The site on this *Escherichia* FaeA/PapI family transcriptional regulator poses a problem of mixed chemistry: greasy helical surfaces lie right beside charged side chains. A binder has to cover the former without stranding the latter away from water.

Target: MWKEENTGADICERILLWMVHQRFQYGKIFLRIQNIASAMNMTAREVREYLDILLLSGAVGCTPFSPGASELWFITESVSDFICSGRADECDL

Starting 69-residue minibinder: SPFSLADFMKFVDRKIIIKLYIFLYKSFKSAYERMEAGEGEMSEEEKKKAEKLKSLIGALKAKLERASQ

Backbone model:
């Protein structure tokens, strides 16, 4: 019921915050799905469902398919601009 | 060691967290509206994503309402 919906929003927040932290604290722009899953204490399949939603919304990107290469995920410029920009503070609550 | 949201939250300003919820709320609404406006039938996978988006939008709205009390 409402608990699953709240848990899902928390998961999206945790994924995005972790990716922001990796980029701005450690300079890691591109992240493997296995590392995201491990950080969230989830399987890659589970975390992929939320990454697909974040991708659809424009919060994250994924590198194009390349045979033999792992998919790499990254926060989009929209997210980094929103977090770092003073003008984003003008959004109504 | 595994990522701890509680430990990371000590690093991240509460104002940034609220901004992130606002961003997600707006982004998910926009995505849902684009899916609803799309022509043709949605696949079963697209329908599942739309249902998930709608659920997440509601949860984000509730979080933002509590934060603005």
């Amino acid at each position: 019921m409402w608990k699953e919906e709240n848990t899902g929003a928390d998961i999206c927040e945790r994924i995005l915050l972790w990716m922001v932290h990796q980029r701005f604290q450690y300079g890691k722009i591109f992240l493997r799905i296995q590392n995201i899953a491990s950080a969230m204490n989830m399987t890659a399949r589970e975390v992929r469902e939320y990454l697909d939603i974040l991708l659809l919304s424009g919060a994250v990107g994924c590198t194009p398919f390349s045979p033999g290469a792992s998919e790499l995920w990254f926060i989009t410029e929209s997210v980094s601009d929103f977090i770092c920009s003073g003008r984003a503070d003008e959004c109504d609550l | 060691s595994p990522f701890s949201l509680a430990d990371f939250m000590k690093f991240v300003d509460r104002k940034i967290i609220i901004k992130l919820y606002i961003f997600l709320y707006k982004s998910f609404k926009s995505a849902y509206e684009r899916m609803e406006a799309g022509e043709g039938e949605m696949s079963e996978e697209e329908k599942k994503k739309a249902e998930k988006l709608k659920s997440l939008i509601g949860a984000l709205k509730a979080k933002l309402e509590r934060a603005s009390q």

All structures and binding effects here are computed predictions, not measurements. Every swap is in the binder, and each variant is built on the parent, the best design so far.

## Variant 1

Versus the parent, Phe8Met/Ile17Val/Ile22Ala/Leu53Phe is probably the weaker binder. Binder position 8 loses target Leu17 and His21, position 17 shifts from target Leu17 to Glu13, and position 22 lets go of target Leu93. The new Phe53 adds target Leu56, apparently too little compensation for the lost hydrophobic packing.

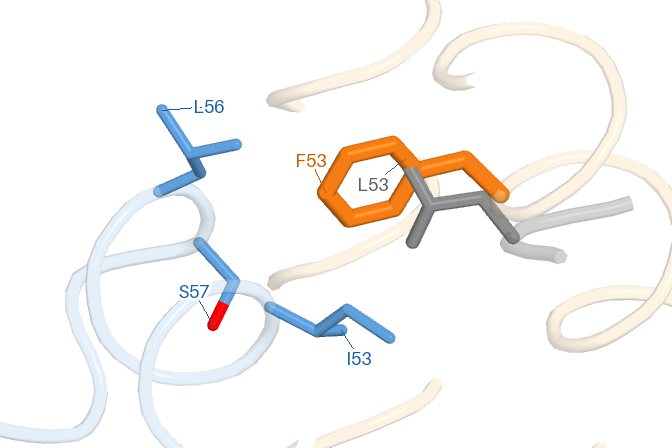
Leu53Phe beside target Ile53, Leu56 and Ser57, with the old side chain gray, the new orange and the target blue. In every panel, a dashed line is a polar contact in that particular model; the text counts only contacts that most of the models share.

## Variant 2

Leu20His/Lys49Arg/Leu53Ile presumably makes the binder far inferior to the parent. No reliable complex emerges. The parent's Leu20, in helix 2, rests on target Leu16 and Leu17, where polar histidine seems a poor fit, though the other swaps disturb residues touching target Ile53.

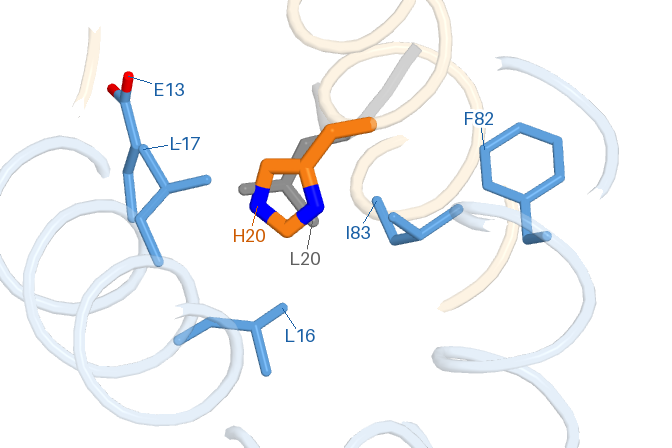
Leu20His near target Leu16, Leu17 and Ile83.

## Variant 3

Consider Phe3Lys/Phe8Leu/Lys49Arg/Lys52Arg, which is predicted to leave binding about the same. Target Trp18 loses binder Phe3 but gains Leu8. In helix 3, Arg49 slips off target Ile53, while Arg52 adds a salt bridge to target Glu49 and a hydrogen bond to Tyr50. Gains and losses may cancel.

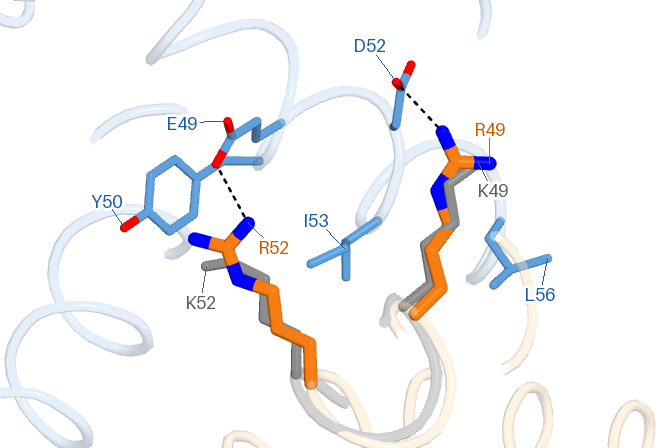
Lys52Arg and Lys49Arg near target Glu49, Tyr50 and Ile53.

## Variant 4

Phe8Ala/Lys19Glu/Met35Ile/Leu53Phe probably binds far more weakly than the parent. Its placement is uncertain. Alanine removes the ring covering target Leu17 and His21, and glutamate reverses a charge beside target Asp89; either could contribute.

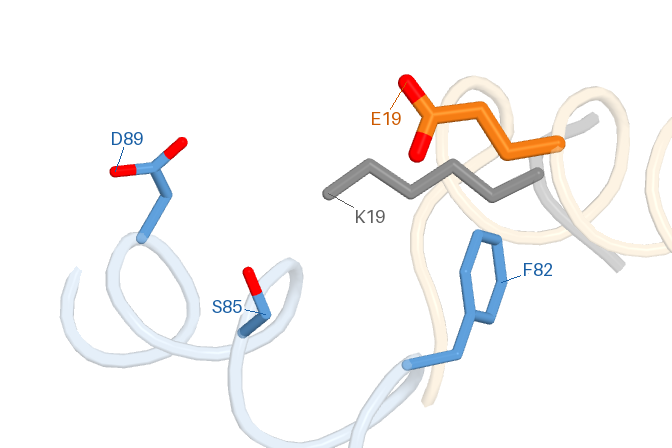
Lys19Glu near target Phe82, Ser85 and Asp89.

## Variant 5

With Met9His/Leu20His/Phe23Met/Arg34His, predicted binding falls far below the parent's. No convincing arrangement remains. Besides making position 20 polar again, this removes the binder's ring against target Val79 and Phe82 and the arginine that hydrogen-bonds to target Leu56's backbone.

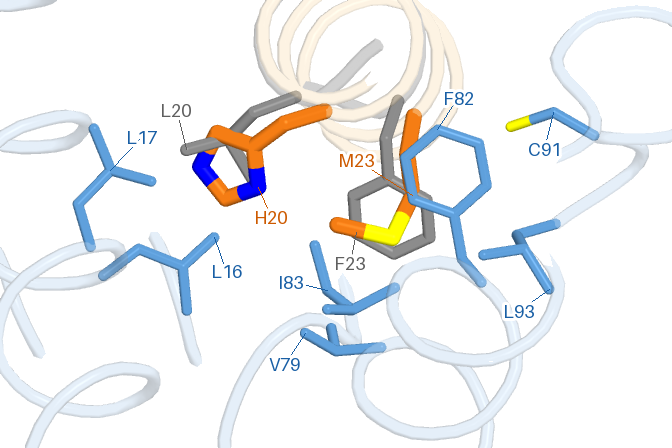
Phe23Met and Leu20His near target Leu16, Leu17, Val79 and Phe82.

## Variant 6

Take Phe3Arg/Leu5Arg/Leu20Lys/Leu53Thr, which is expected to hurt binding badly. The model cannot settle on a complex. Every swap makes a hydrophobic contact residue polar or charged. Lys20 would plausibly pay to shed water against the target's leucines, and Arg5 could repel target Arg14.

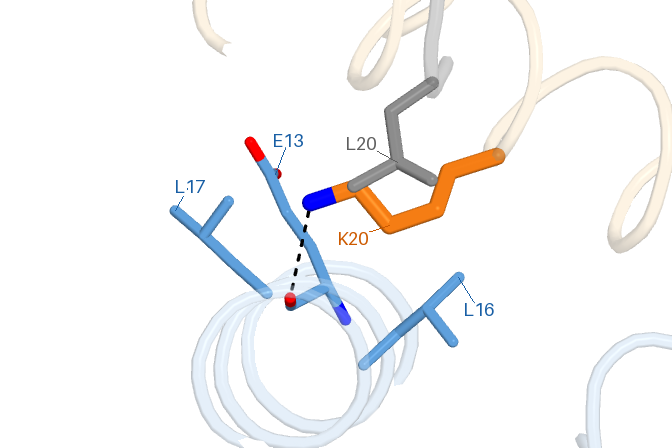
Leu20Lys near target Glu13, Leu16 and Leu17.

## Variant 7

Versus the parent, Phe23Tyr is probably the stronger binder. The helix 2 ring keeps its packing on target Ala59, Ser78, Val79 and Phe82 and adds a hydrogen bond to Ser78, while binder Leu20 and Leu24 gain contacts. Tyrosine seems to suit a greasy patch with a polar rim. This becomes the parent.

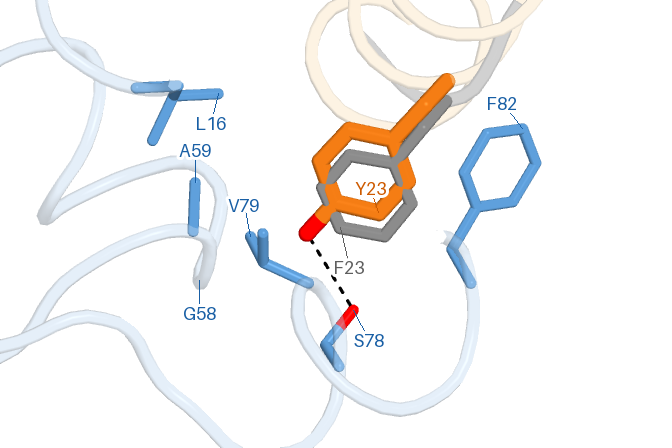
Phe23Tyr among target Ala59, Ser78, Val79 and Phe82.

## Variant 8

Pro2Glu presumably leaves the binder on par with the parent. Neither side chain holds a steady contact from this terminal loop, and binder Lys19 loses target Phe82 at no evident cost. The parent stays.

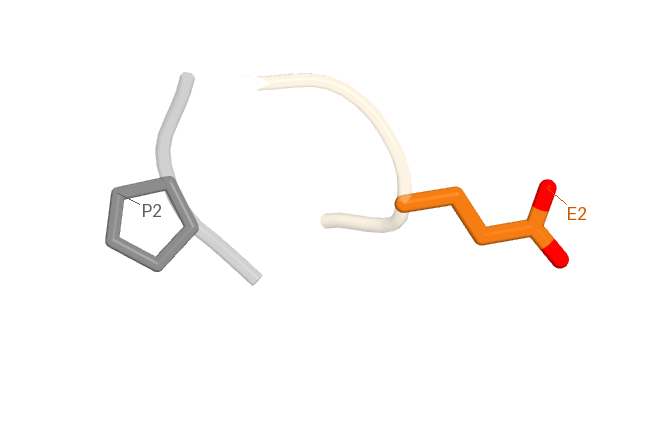
Pro2Glu, with the old binder laid onto the new pose and no target residue close enough to draw.

## Variant 9

Now for Lys19Leu/Leu20Asn/Tyr21Lys/Phe28His, which is predicted to damage binding severely. No trustworthy pose results. The parent's Phe28 nestles among target Cys12, Ile53, Leu54 and Ser57, so making both it and Leu20 polar likely undermines helix 2's hydrophobic face.

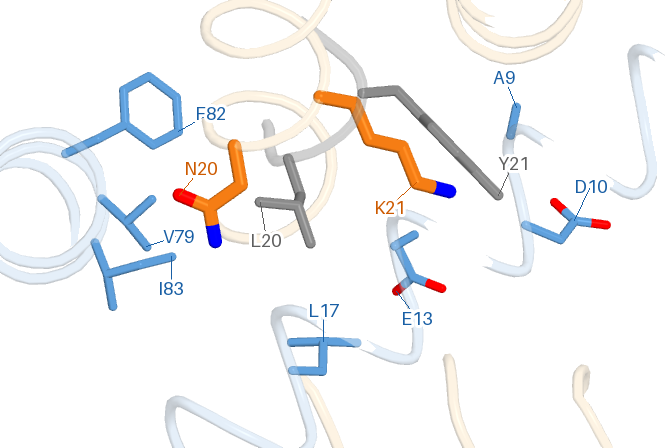
Leu20Asn and Tyr21Lys near target Asp10, Glu13 and Leu17, with the variant laid onto the parent's pose.

## Variant 10

Asp7Glu/Asp13Pro/Lys26Ile is probably a stronger binder than the parent. None of these positions steadily touches the target, before or after. Binder Leu5 gains target Met40 while other contacts fade, so the contacts do not explain the result. Proline might stiffen the loop before helix 2. All three swaps carry forward.

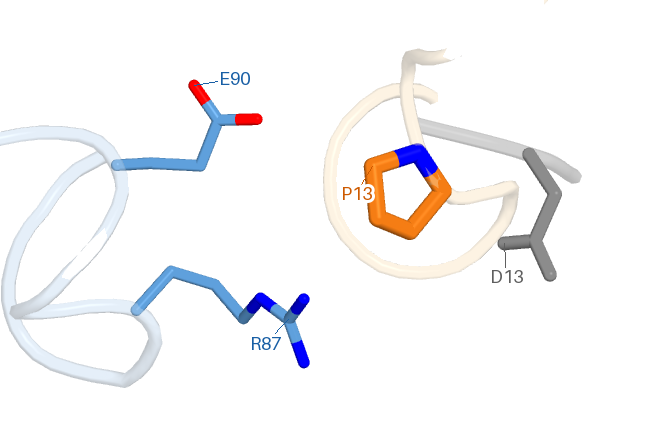
Asp13Pro with target Arg87 and Glu90.

## Variant 11

For target binding, Leu20Ile/Lys52Arg/Lys63Pro presumably matches the parent. Binder Ile20 keeps leucine's contacts with target Glu13, Leu16, Leu17 and Ile83, suggesting that greasiness matters more than exact shape. Arg52 gains a salt bridge to target Glu49, while Pro63 gives up one to target Asp10. The swaps are not kept.

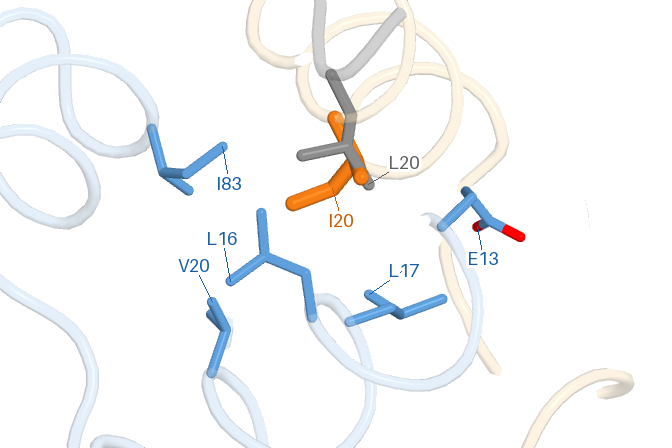
Leu20Ile among target Glu13, Leu16, Leu17 and Ile83.

## Variant 12

Consider Pro2Val, which is expected to make no real difference to binding. The parent's Pro2 now touches target Tyr26 and valine does not, so that contact looks dispensable.

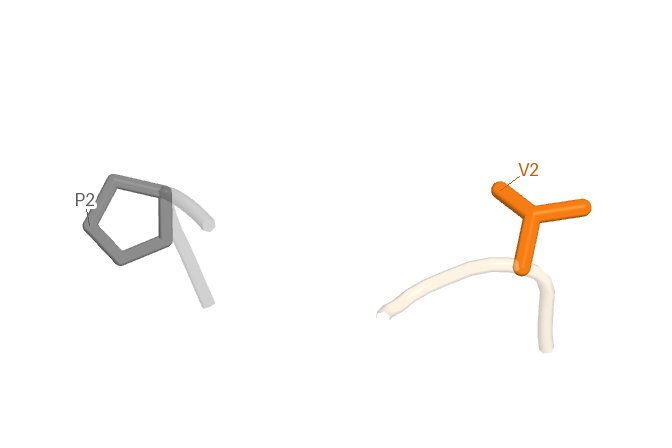
Pro2Val, with the old binder laid onto the new pose and no target residue within drawing range.

## Variant 13

Versus the parent, Pro2Ile/Met9Ser/Ala31His is probably a much weaker binder. Position 2 leaves target Tyr26, and Ser9 drops methionine's packing on target Arg14 and Leu17. His31 hydrogen-bonds to target Leu56's backbone but loses Ser57, and binder Arg34 and Met35 both release that leucine. The bulkier histidine may crowd its neighbors out.

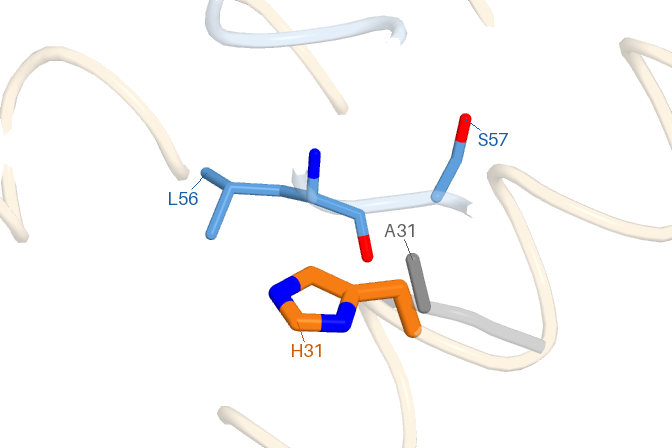
Ala31His beside target Leu56 and Ser57.

## Variant 14

Lys19Glu/Arg34Leu/Leu53Phe presumably leaves the binder far inferior to the parent. No dependable pose is found. The parent's Lys19 and Arg34 hydrogen-bond to the backbones of target Phe82 and Leu56, respectively, and neither replacement side chain can donate such a bond. Leu53Phe also appears in every variant containing Lys19Glu, so the blame cannot be separated.

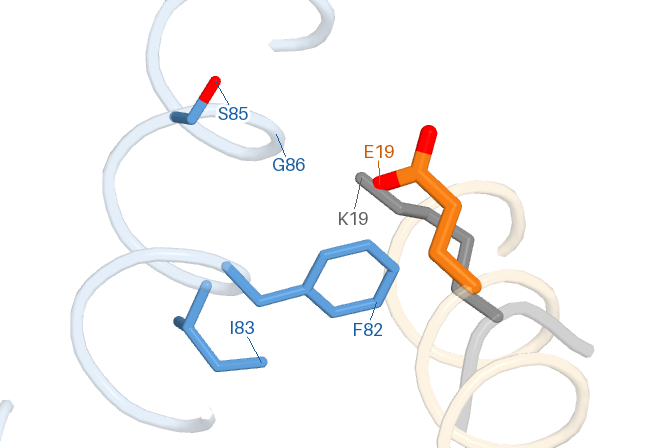
Lys19Glu near target Phe82, Ile83 and Ser85.

## Variant 15

Take Leu5Pro/Phe8Leu/Ile16Thr/Tyr21Met, which is predicted to help binding. In helix 1, Pro5 keeps target Arg14 and Met40 and adds Trp18 and Ala39, while Leu8 also reaches Trp18. Thr16 picks up target Leu93. Met21 packs on target Glu13 without tyrosine's hydrogen bond, and binder Lys63 now forms a salt bridge to that glutamate. Fuller coverage of the tryptophan may help, though no swap is isolated. This is the new parent.

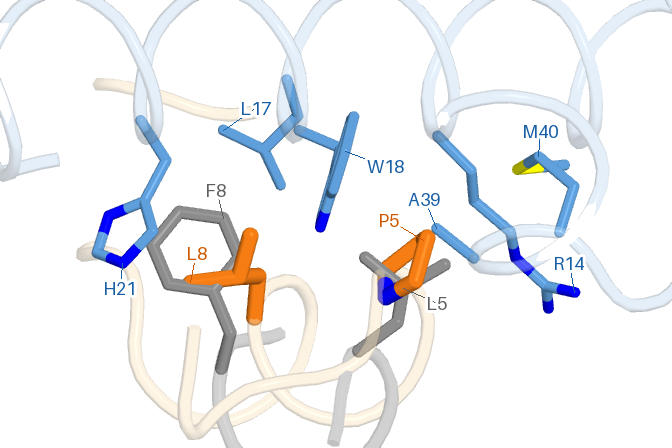
Leu5Pro and Phe8Leu near target Arg14, Leu17, Trp18 and Met40.

## Variant 16

Ala59Thr probably binds about as well as the parent. In helix 3, alanine only grazes target Glu5, Asn6 and Ala9. Threonine packs on Ala9, apparently too small a gain to matter.

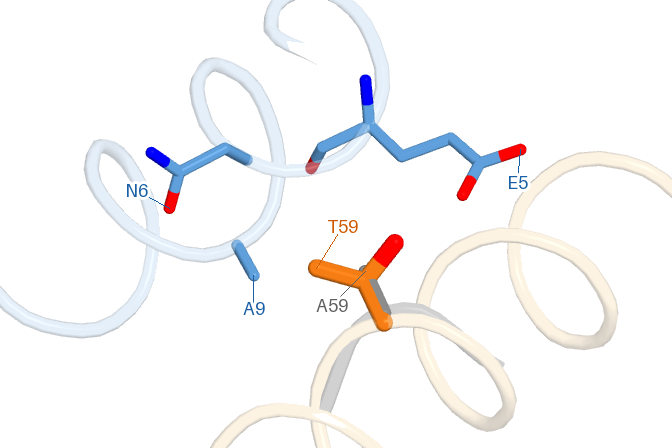
Ala59Thr near target Glu5, Asn6 and Ala9.

## Variant 17

Tyr23Phe/Ser27Thr/Met35Leu presumably puts the binder on par with the parent. Phe23 keeps the ring's packing but loses the hydrogen bond to target Ser78. Thr27 settles against target Ser57, Leu35 still covers target Leu56, and binder Thr16 gains a hydrogen bond to target Asp92. Either these changes compensate or the hydroxyl matters less here. The parent stays.

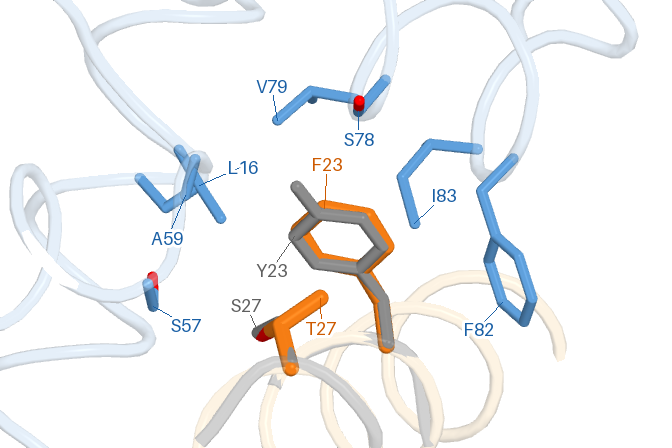
Tyr23Phe and Ser27Thr near target Ser57, Ser78, Val79 and Phe82.

## What the target wants

The best design is variant 15, which retains the swaps from variants 7 and 10. It is predicted to bind far better than the start, with a confidently modelled interface.

Final sequence: SPFSPAELMKFVPRKTIIKLMIYLYISFKSAYERMEAGEGEMSEEEKKKAEKLKSLIGALKAKLERASQ

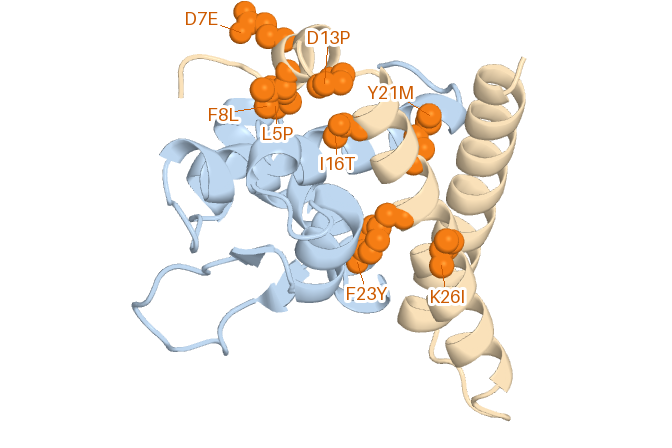
The final complex, target pale blue and binder pale orange, with side chains that differ from the start as orange spheres.

The predictions favor a hydrophobic face on binder helix 2: leucine or isoleucine at 20 against target Leu16 and Ile83, an aromatic ring at 23 against target Val79 and Phe82, and Phe28 against target Ile53 and Leu54. Tyrosine at 23 is the only improvement isolated by a single swap, though phenylalanine can match it alongside other changes. In helix 1, Pro5, Leu8 and Met9 supply nonpolar cover for target Leu17, Trp18 and Met40.

Around this core, the favored design keeps a small residue at 31 and basic hydrogen-bond donors: Lys19 by target Ile83 and Glu90, Arg34 at target Leu56's backbone, and Lys63 by target Asp10 and Glu13. Binder positions 2 and 59 look forgiving.

The predictions argue most consistently against polar side chains at 20, and also against glutamate at 19, phenylalanine at 53 and histidine at 31, although each was tried only together with other swaps.